Scientist: The target is a response regulator receiver protein from Desulfotignum.

Target sequence: MKIILVDDETKFINMLARRLSLRGLDADVAYSGEQALEKAAQTRYDIAVLDMKMPGMSGLALKNKLLKKLPDIKFIFVTGHGGVDKNGNSDLSEEIFLAKPLNIDTLIDTIQQQIHPHK

Starting nanobody, numbered sequentially: QVQLQESGGGLVQPGGSLRLSCIASGRNLIPYAMGWFRQVPGKERTFVSGIEWESGSTYYVNSVKGRFTISRDRAKNTVYLQMNSLKPEDTAVYYCAADYYNGNENYWGQGTQVTVSS

Structure prediction before any mutation:
Amino acid sequence: MKIILVDDETKFINMLARRLSLRGLDADVAYSGEQALEKAAQTRYDIAVLDMKMPGMSGLALKNKLLKKLPDIKFIFVTGHGGVDKNGNSDLSEEIFLAKPLNIDTLIDTIQQQIHPHK
Amino acid sequence: QVQLQESGGGLVQPGGSLRLSCIASGRNLIPYAMGWFRQVPGKERTFVSGIEWESGSTYYVNSVKGRFTISRDRAKNTVYLQMNSLKPEDTAVYYCAADYYNGNENYWGQGTQVTVSS
């Protein structure tokens, strides 16, 4: 299983990758949507963890572009308060959202549920 | 500053056992997690095993499950890796790693060589 973490907050996303690594979860980091797309051209990812608000390319725009390259990829969105669910967008109604500040245990459980949905 | 000191490496025959230890020293910091990575020359470090410091939950790469056991002694700030049924592909430098909430990167030990050879 391969994970990509996408967030323009470099210190935060590097810390997140570090904490995942000590639980045996192999994650690449990308600091922009464009960097994420470059990495996705070279590596098959099973899960993308996307920050919803990033300069230049939003998490939603990035999701749509990633799906063109990796049709089976699954998404977990990370959002600040005032979240995306208020928009009522049907493309997002089935997506998983986690609030900042992010609970690492909640993220890991969510990742495991994407792989083993009966747990 | 946190310093990590590994010990317990050495040369063993296939099927043998080694026990690695890593002692964390420094100011009264409690890690989030500690664990072991290994590296062969010319390749990146790879995950072997990890343990969450408070809960004691353990994690293993598939190739070592059932053969390696990670444990910790919270009073001694020490993590252990019991390595049984060693194989030649386990040959590597083993690094202790620690994650602290306020750190920018993992803390790393200097490594201890494990060689499995007949």
């Amino acid at each position: 299983m391969k994970i990509i973490l996408v967030d323009d907050e470099t210190k935060f996303i590097n810390m997140l990758a570090r904490r995942l690594s000590l639980r045996g979860l192999d994650a690449d980091v990308a600091y922009s949507g464009e960097q994420a797309l470059e990495k996705a051209a070279q590596t098959r990812y099973d899960i993308a963890v996307l920050d919803m608000k990033m300069p230049g390319m939003s998490g939603l725009a990035l999701k749509n572009k990633l799906l063109k390259k990796l049709p089976d990829i699954k998404f977990i969105f990370v959002t600040g308060h005032g979240g995306v669910d208020k928009n009522g967008n049907s493309d997002l109604s089935e997506e998983i959202f986690l609030a900042k500040p992010l609970n690492i245990d909640t993220l890991i459980d969510t990742i495991q549920q994407q792989i083993h949905p009966h747990k | 500053q946190v310093q990590l000191q590994e010990s317990g490496g050495g040369l063993v025959q296939p099927g043998g056992s080694l026990r690695l230890s890593c002692i964390a020293s420094g100011r009264n910091l409690i890690p989030y997690a500690m664990g072991w990575f290994r590296q062969v020359p010319g390749k990146e470090r790879t995950f072997v095993s990890g343990i969450e410091w408070e809960s004691g939950s353990t994690y293993y790469v598939n190739s070592v499950k059932g053969r390696f056991t990670i444990s910790r002694d919270r009073a001694k700030n020490t993590v252990y890796l019991q390595m049984n049924s060693l194989k030649p592909e386990d040959t590597a430098v083993y690094y202790c790693a620690a994650d602290y909430y306020n750190g920018n990167e993992n803390y790393w030990g200097q490594g201890t060589q494990v060689t499995v050879s007949s």

All structures and effects here are predictions; none comes from a binding measurement.

What does the first trial, Glu52→Ile/Glu105→Gln, do?

Colleague: Predicted affinity increases. In CDR2, Glu52 forms a salt bridge with target Arg23 but sits near the target's negative Asp105. Isoleucine gives up the bridge and still lies against Arg23, so relief of repulsion may outweigh the loss. Binder position 105, in CDR3, only grazes target Arg18 either way. Both mutations enter the baseline, our best design so far.

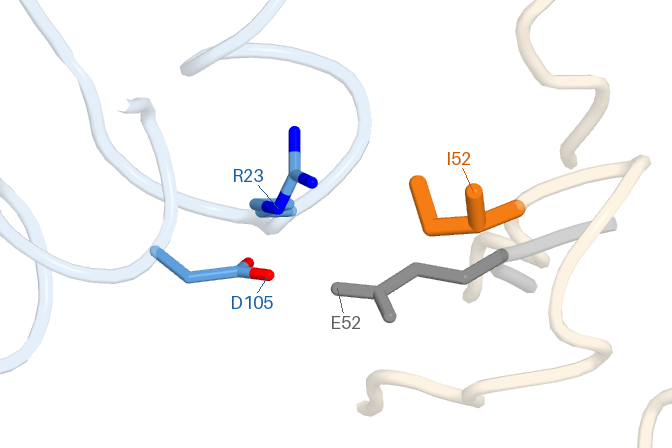
Glu52→Ile near target Arg23 and Asp105, with the old side chain gray, the new one orange and target residues blue. These views use one predicted model apiece and draw its polar contacts as dashes; the text counts only contacts that most of the models share.

Scientist: What about Gly35→Trp/Tyr59→Lys/Gly103→Asp?

Colleague: Predicted binding is greatly reduced, and no reliable complex emerges. Tyr59 in CDR2 rests on target Arg23 and hydrogen-bonds to it, whereas lysine would bring a like charge. Gly35 in CDR1 skims target Leu22, and Gly103 in CDR3 makes a backbone hydrogen bond to target Arg18. Neither glycine site may have room to spare.

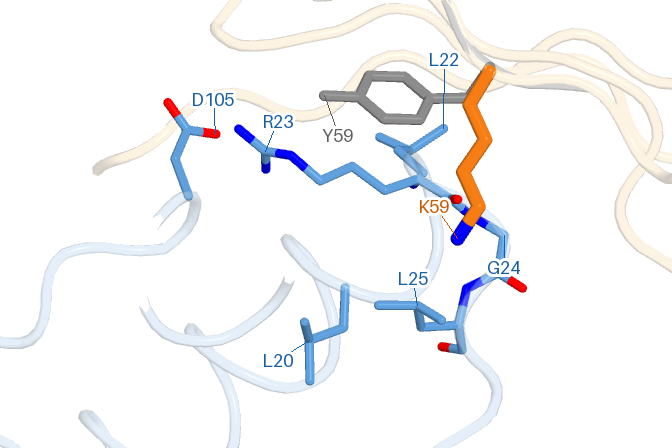
Tyr59→Lys overlaid on the baseline pose, near target Leu22, Arg23 and Gly24.

Scientist: And Gly35→Met/Gly50→Tyr?

Colleague: The modelled interaction gets much weaker, with no trustworthy pose. Gly50 in CDR2, like Gly35, lies at the edge of target Leu22. Larger side chains could crowd the space that leucine occupies.

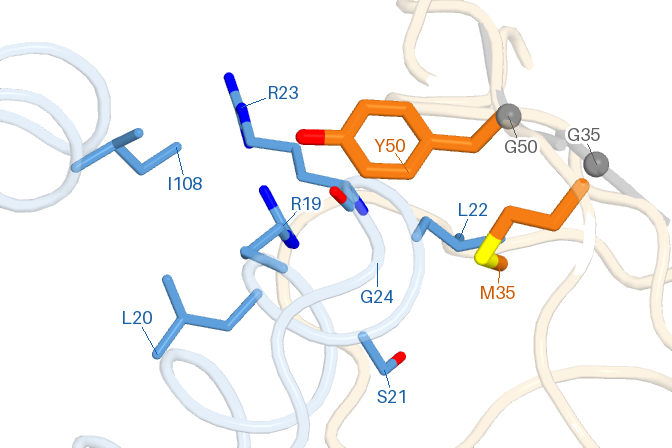
Gly35→Met/Gly50→Tyr overlaid on the baseline pose, around target Ser21, Leu22 and Arg23.

Scientist: How does Ala33→Met/Tyr59→Glu/Gly103→Asp fare?

Colleague: Predicted affinity decreases sharply, and the binder's placement becomes uncertain. Ala33 in CDR1 already meets target Leu22, so methionine may be too long. Glutamate could pair with target Arg23 but lacks tyrosine's broad ring, and Gly103 again gains a side chain. Any of these could be responsible.

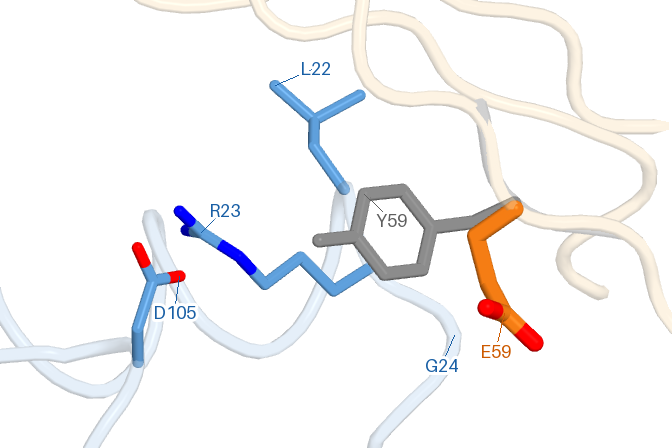
Tyr59→Glu overlaid on the baseline pose, near target Arg23 and Asp105.

Scientist: Next is Gly35→Glu/Tyr59→Gln/Asn106→Gly.

Colleague: Predicted binding is heavily reduced, again without a dependable pose. This places a charge beside the target's nonpolar Leu22, takes the ring away from its Arg23, and removes the CDR3 side chain resting on its Arg18. The effects cannot be separated.

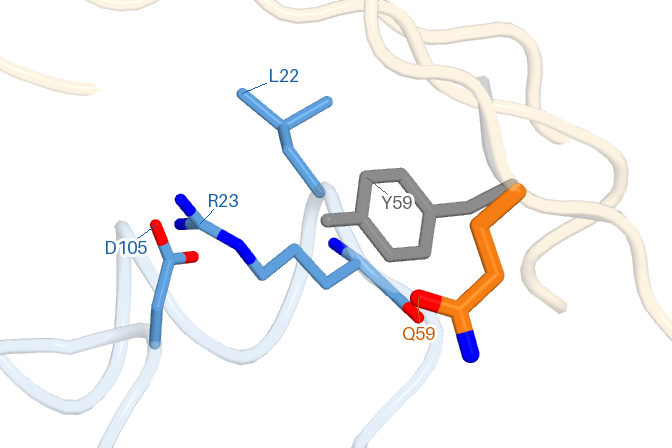
Tyr59→Gln overlaid on the baseline pose, near target Leu22 and Arg23.

Scientist: What happens with Met34→Trp/Gln105→Asp?

Colleague: The modelled interaction gets weaker. Before and after, binder positions 34 and 105 only brush target Leu22 and Arg18, respectively, and binder Asn104 even gains a backbone hydrogen bond to Arg18. The contacts don't explain the decline. Position 34 usually faces a nanobody's core, where tryptophan may fit poorly.

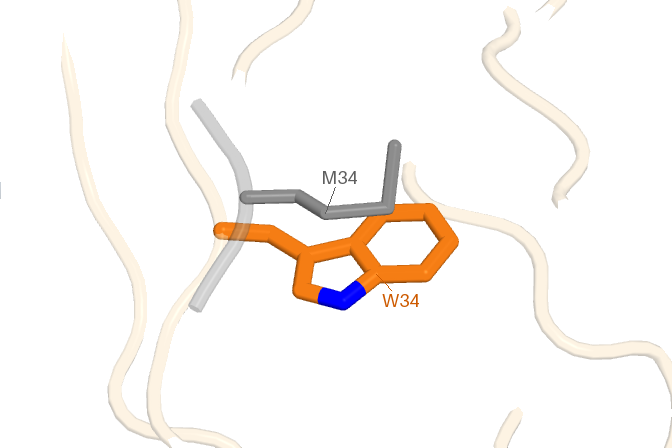
Met34→Trp, with no target residue close enough to be drawn.

Scientist: And Tyr32→Thr/Ile52→Phe?

Colleague: There is a large decrease in predicted affinity, and no convincing complex. Tyr32 in CDR1 leans on target Arg19 and hydrogen-bonds to Arg23, which Ile52 also touches. One mutation removes a ring beside that arginine and the other adds one, so lost contact and crowding are both plausible.

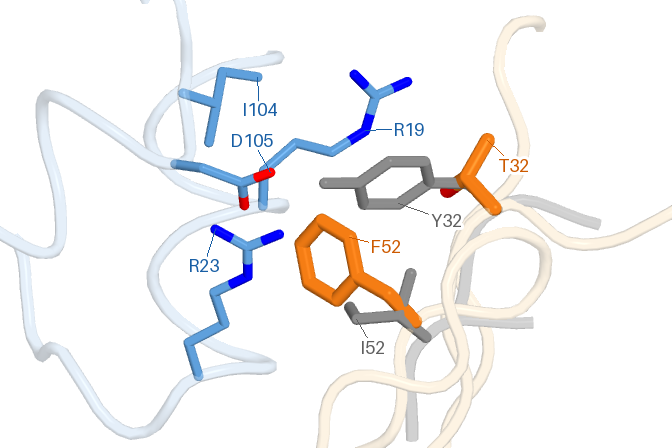
Tyr32→Thr/Ile52→Phe near target Arg19, Arg23 and Ile104.

Scientist: What comes of Ile30→Thr/Pro31→Ile/Asn106→Leu?

Colleague: Predicted binding is improved. Asn106 lies against target Arg18, while leucine also reaches Leu22, a natural partner for a nonpolar side chain. That may account for the gain, which comes despite binder Tyr59 losing its hydrogen bond to Arg23. CDR1 positions 30 and 31 make no lasting target contact before or after, but could affect the loop's shape. All three join the baseline.

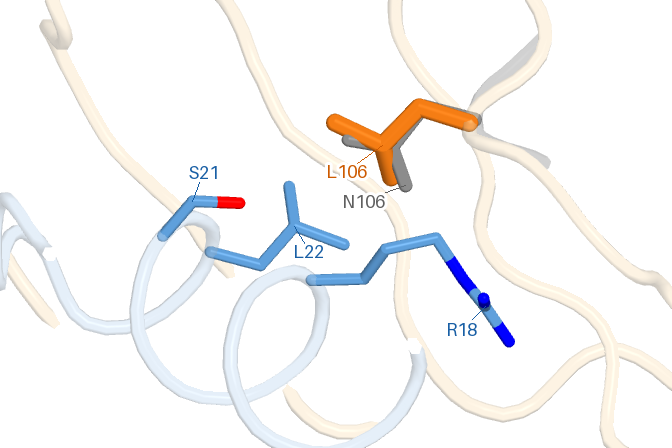
Asn106→Leu beside target Arg18, Ser21 and Leu22.

Scientist: Then Leu29→Gly/Tyr32→Thr?

Colleague: The modelled interaction gets stronger, and both mutations are carried forward. CDR1 position 29 has no stable target contact either way. Thr32 lets go of target Arg19 but keeps the hydrogen bond to Arg23, and the binder shifts. Its Ala33 now reaches Arg23, framework Phe37 reaches Arg18, and framework Phe47 trades Arg23 and Gly24 for Ser21. A smaller residue 32 and a more flexible loop may permit this fit. The earlier drop with Tyr32→Thr could therefore reflect Phe52 or the different background.

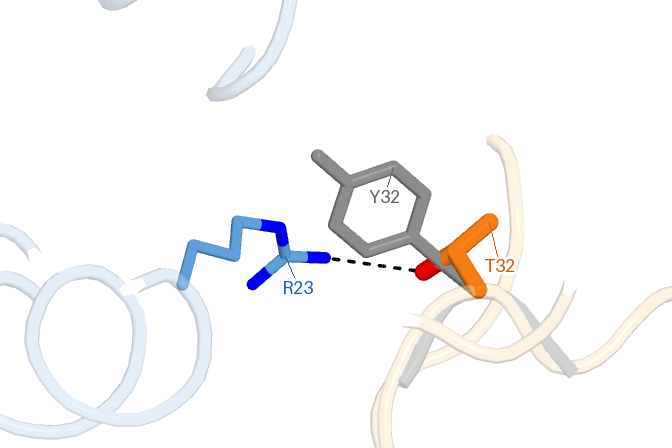
Tyr32→Thr beside target Arg23, with the old binder overlaid on the new pose.

Scientist: How about Gly103→Ala/Asn104→Tyr/Leu106→Arg?

Colleague: Predicted affinity decreases steeply. In the baseline, Gly103's backbone now hydrogen-bonds to target Arg19, and Leu106 nestles among target Met15, Arg18, Arg19 and Leu22. Ala103 loses that bond. Arg106 keeps Arg18 and Leu22 but loses the other two, and the pose moves, breaking binder Thr32's bond to Arg23. Arg106 does hydrogen-bond to target Ser21 and Arg18's backbone, and Tyr104 adds contacts with target Lys11, Met15 and Arg18, but these apparently don't compensate.

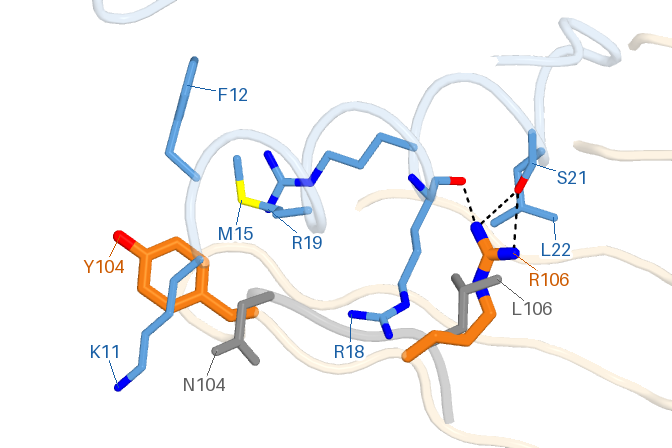
Asn104→Tyr/Leu106→Arg near target Lys11, Met15, Arg18 and Leu22, with the old binder overlaid on the new pose.

Scientist: And Tyr101→Arg/Leu106→Ile?

Colleague: Predicted binding is essentially unchanged. Isoleucine touches the same four target residues as leucine, suggesting that either branched nonpolar side chain serves. Tyr101 in CDR3 has only a glancing contact with target Asp105, and arginine finds no regular partner. The baseline stays.

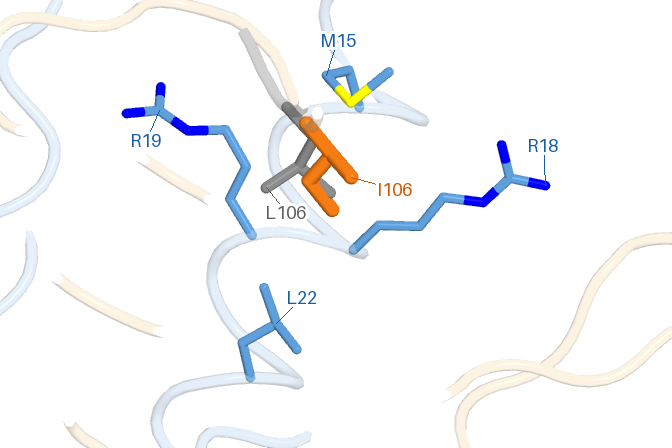
Leu106→Ile among target Met15, Arg18, Arg19 and Leu22.

Scientist: What does Ile51→Glu/Leu106→Ala give?

Colleague: A far weaker modelled interaction. Ala106 retains only target Arg18, and the binder slips, losing the contacts of its Thr32 and Ala33 with Arg23. Alanine is probably too short to fill the site. However, Glu51 in CDR2 also loses isoleucine's faint touch on target Leu22, and puts a charge at a typically buried position.

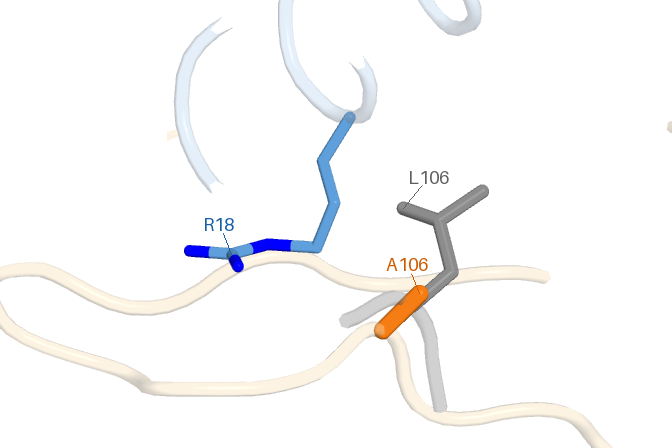
Leu106→Ala beside target Arg18, with the old binder overlaid on the new pose.

Scientist: Now Gly50→Trp/Asp99→Ile?

Colleague: Predicted affinity decreases greatly, and no credible pose remains. Asp99 in CDR3 forms salt bridges with target Arg19 and Arg23, which isoleucine cannot do. Tryptophan also adds considerable bulk near target Leu22.

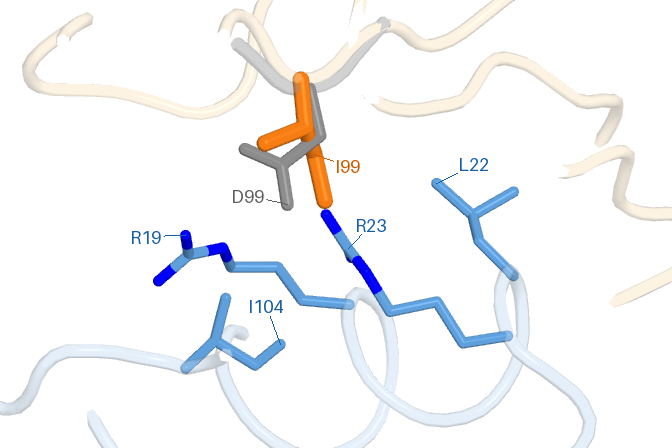
Asp99→Ile overlaid on the baseline pose, near target Arg19, Leu22 and Arg23.

Scientist: What about Gly50→Arg/Tyr59→Met/Gln105→Arg?

Colleague: Predicted binding is severely reduced, leaving the complex ill-defined. Tyr59's ring covers target Arg23 and Gly24, which methionine may do less well. Gly50 borders target Leu22, and Gln105 skims target Met15 and Arg19. Arginines at both positions would bring bulk and positive charge to an already positive surface.

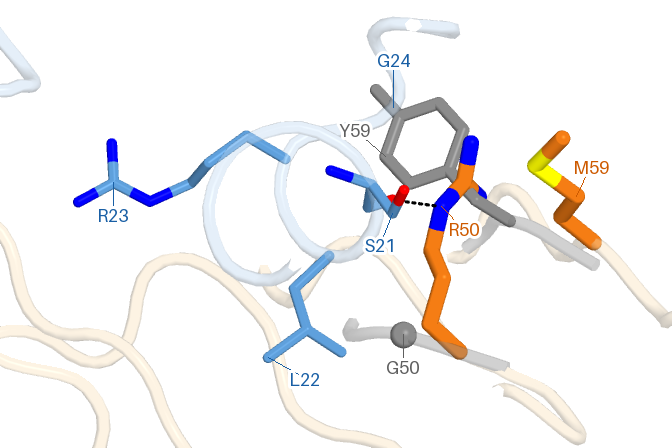
Gly50→Arg/Tyr59→Met near target Leu22, Arg23 and Gly24.

Scientist: And Gly35→Pro/Asp99→Phe?

Colleague: The modelled interaction gets much weaker, with no settled pose. Phenylalanine cannot replace Asp99's two salt bridges, and proline may distort the binder's strand next to target Leu22.

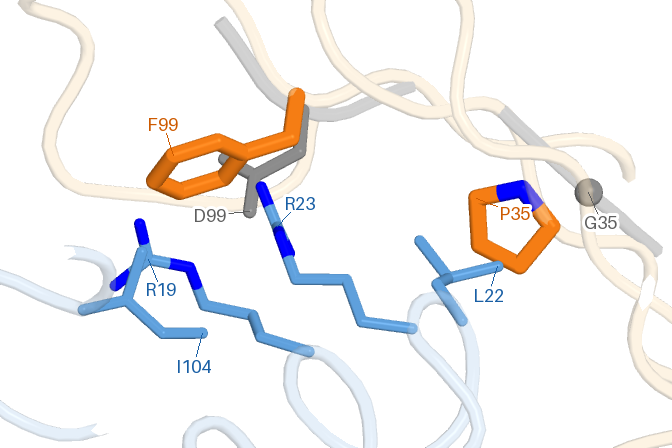
Gly35→Pro/Asp99→Phe overlaid on the baseline pose, near target Arg19, Leu22 and Arg23.

Scientist: How does Asn102→Tyr/Gly103→Thr do?

Colleague: Predicted affinity decreases. Position 102 loses its slight contact with target Asn103, Thr103 lacks glycine's backbone bond to target Arg19, and binder Leu106 loses target Met15. Glycine may allow a CDR3 turn that other residues resist.

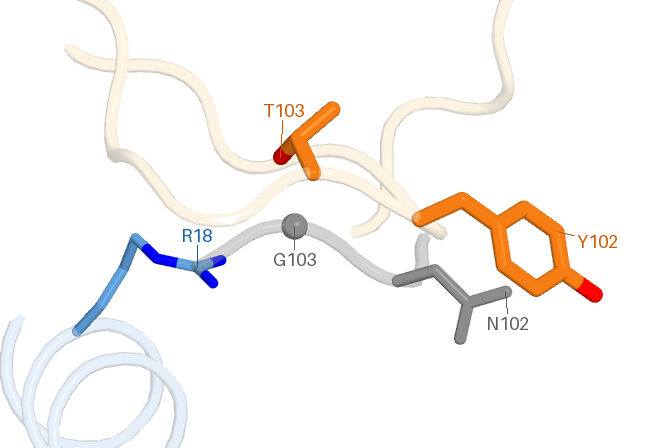
Asn102→Tyr/Gly103→Thr near target Arg18, with the old binder overlaid on the new pose.

Scientist: Which design is best overall?

Colleague: The baseline carrying Leu29→Gly/Ile30→Thr/Pro31→Ile/Tyr32→Thr/Glu52→Ile/Glu105→Gln/Asn106→Leu. Its predicted binding is greatly improved over the start, and its interface is modelled with confidence.

Final sequence: QVQLQESGGGLVQPGGSLRLSCIASGRNGTITAMGWFRQVPGKERTFVSGIIWESGSTYYVNSVKGRFTISRDRAKNTVYLQMNSLKPEDTAVYYCAADYYNGNQLYWGQGTQVTVSS

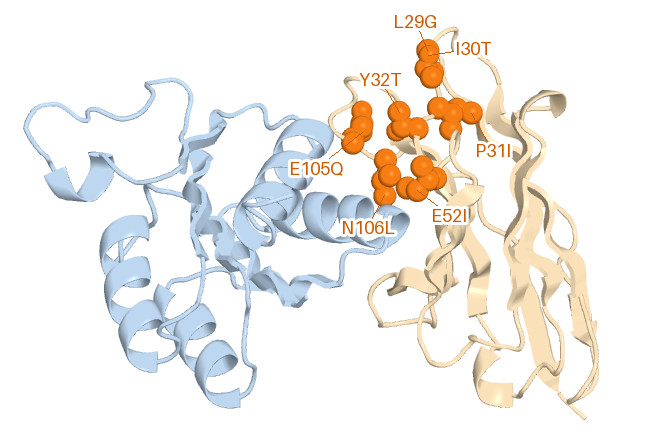
The final complex, with the target pale blue, the binder pale orange and side chains that differ from the start as orange spheres.

Scientist: So what does this target want from a binder?

Colleague: The predictions favor a close fit around its helical Met15, Arg18, Arg19, Leu22 and Arg23. On the binder, that means leucine or isoleucine at 106, reaching Met15, Leu22 and the arginines between them. Acidic partners suit the arginines: Asp99 bridges Arg19 and Arg23, and framework Glu44 pairs with Arg18. Thr32, Ile52 and Tyr59 surround Arg23, while framework Phe37 and Phe47 cover Leu22 and Trp108 meets Arg18.

They also favor staying small at binder positions 33, 35 and 50, and keeping Gly103 with its backbone bond. Avoid removing Asp99's charge or Tyr59's ring, shrinking or charging position 106, and placing an acid near target Asp105. Every trial combines mutations, so these preferences for individual positions remain inferences.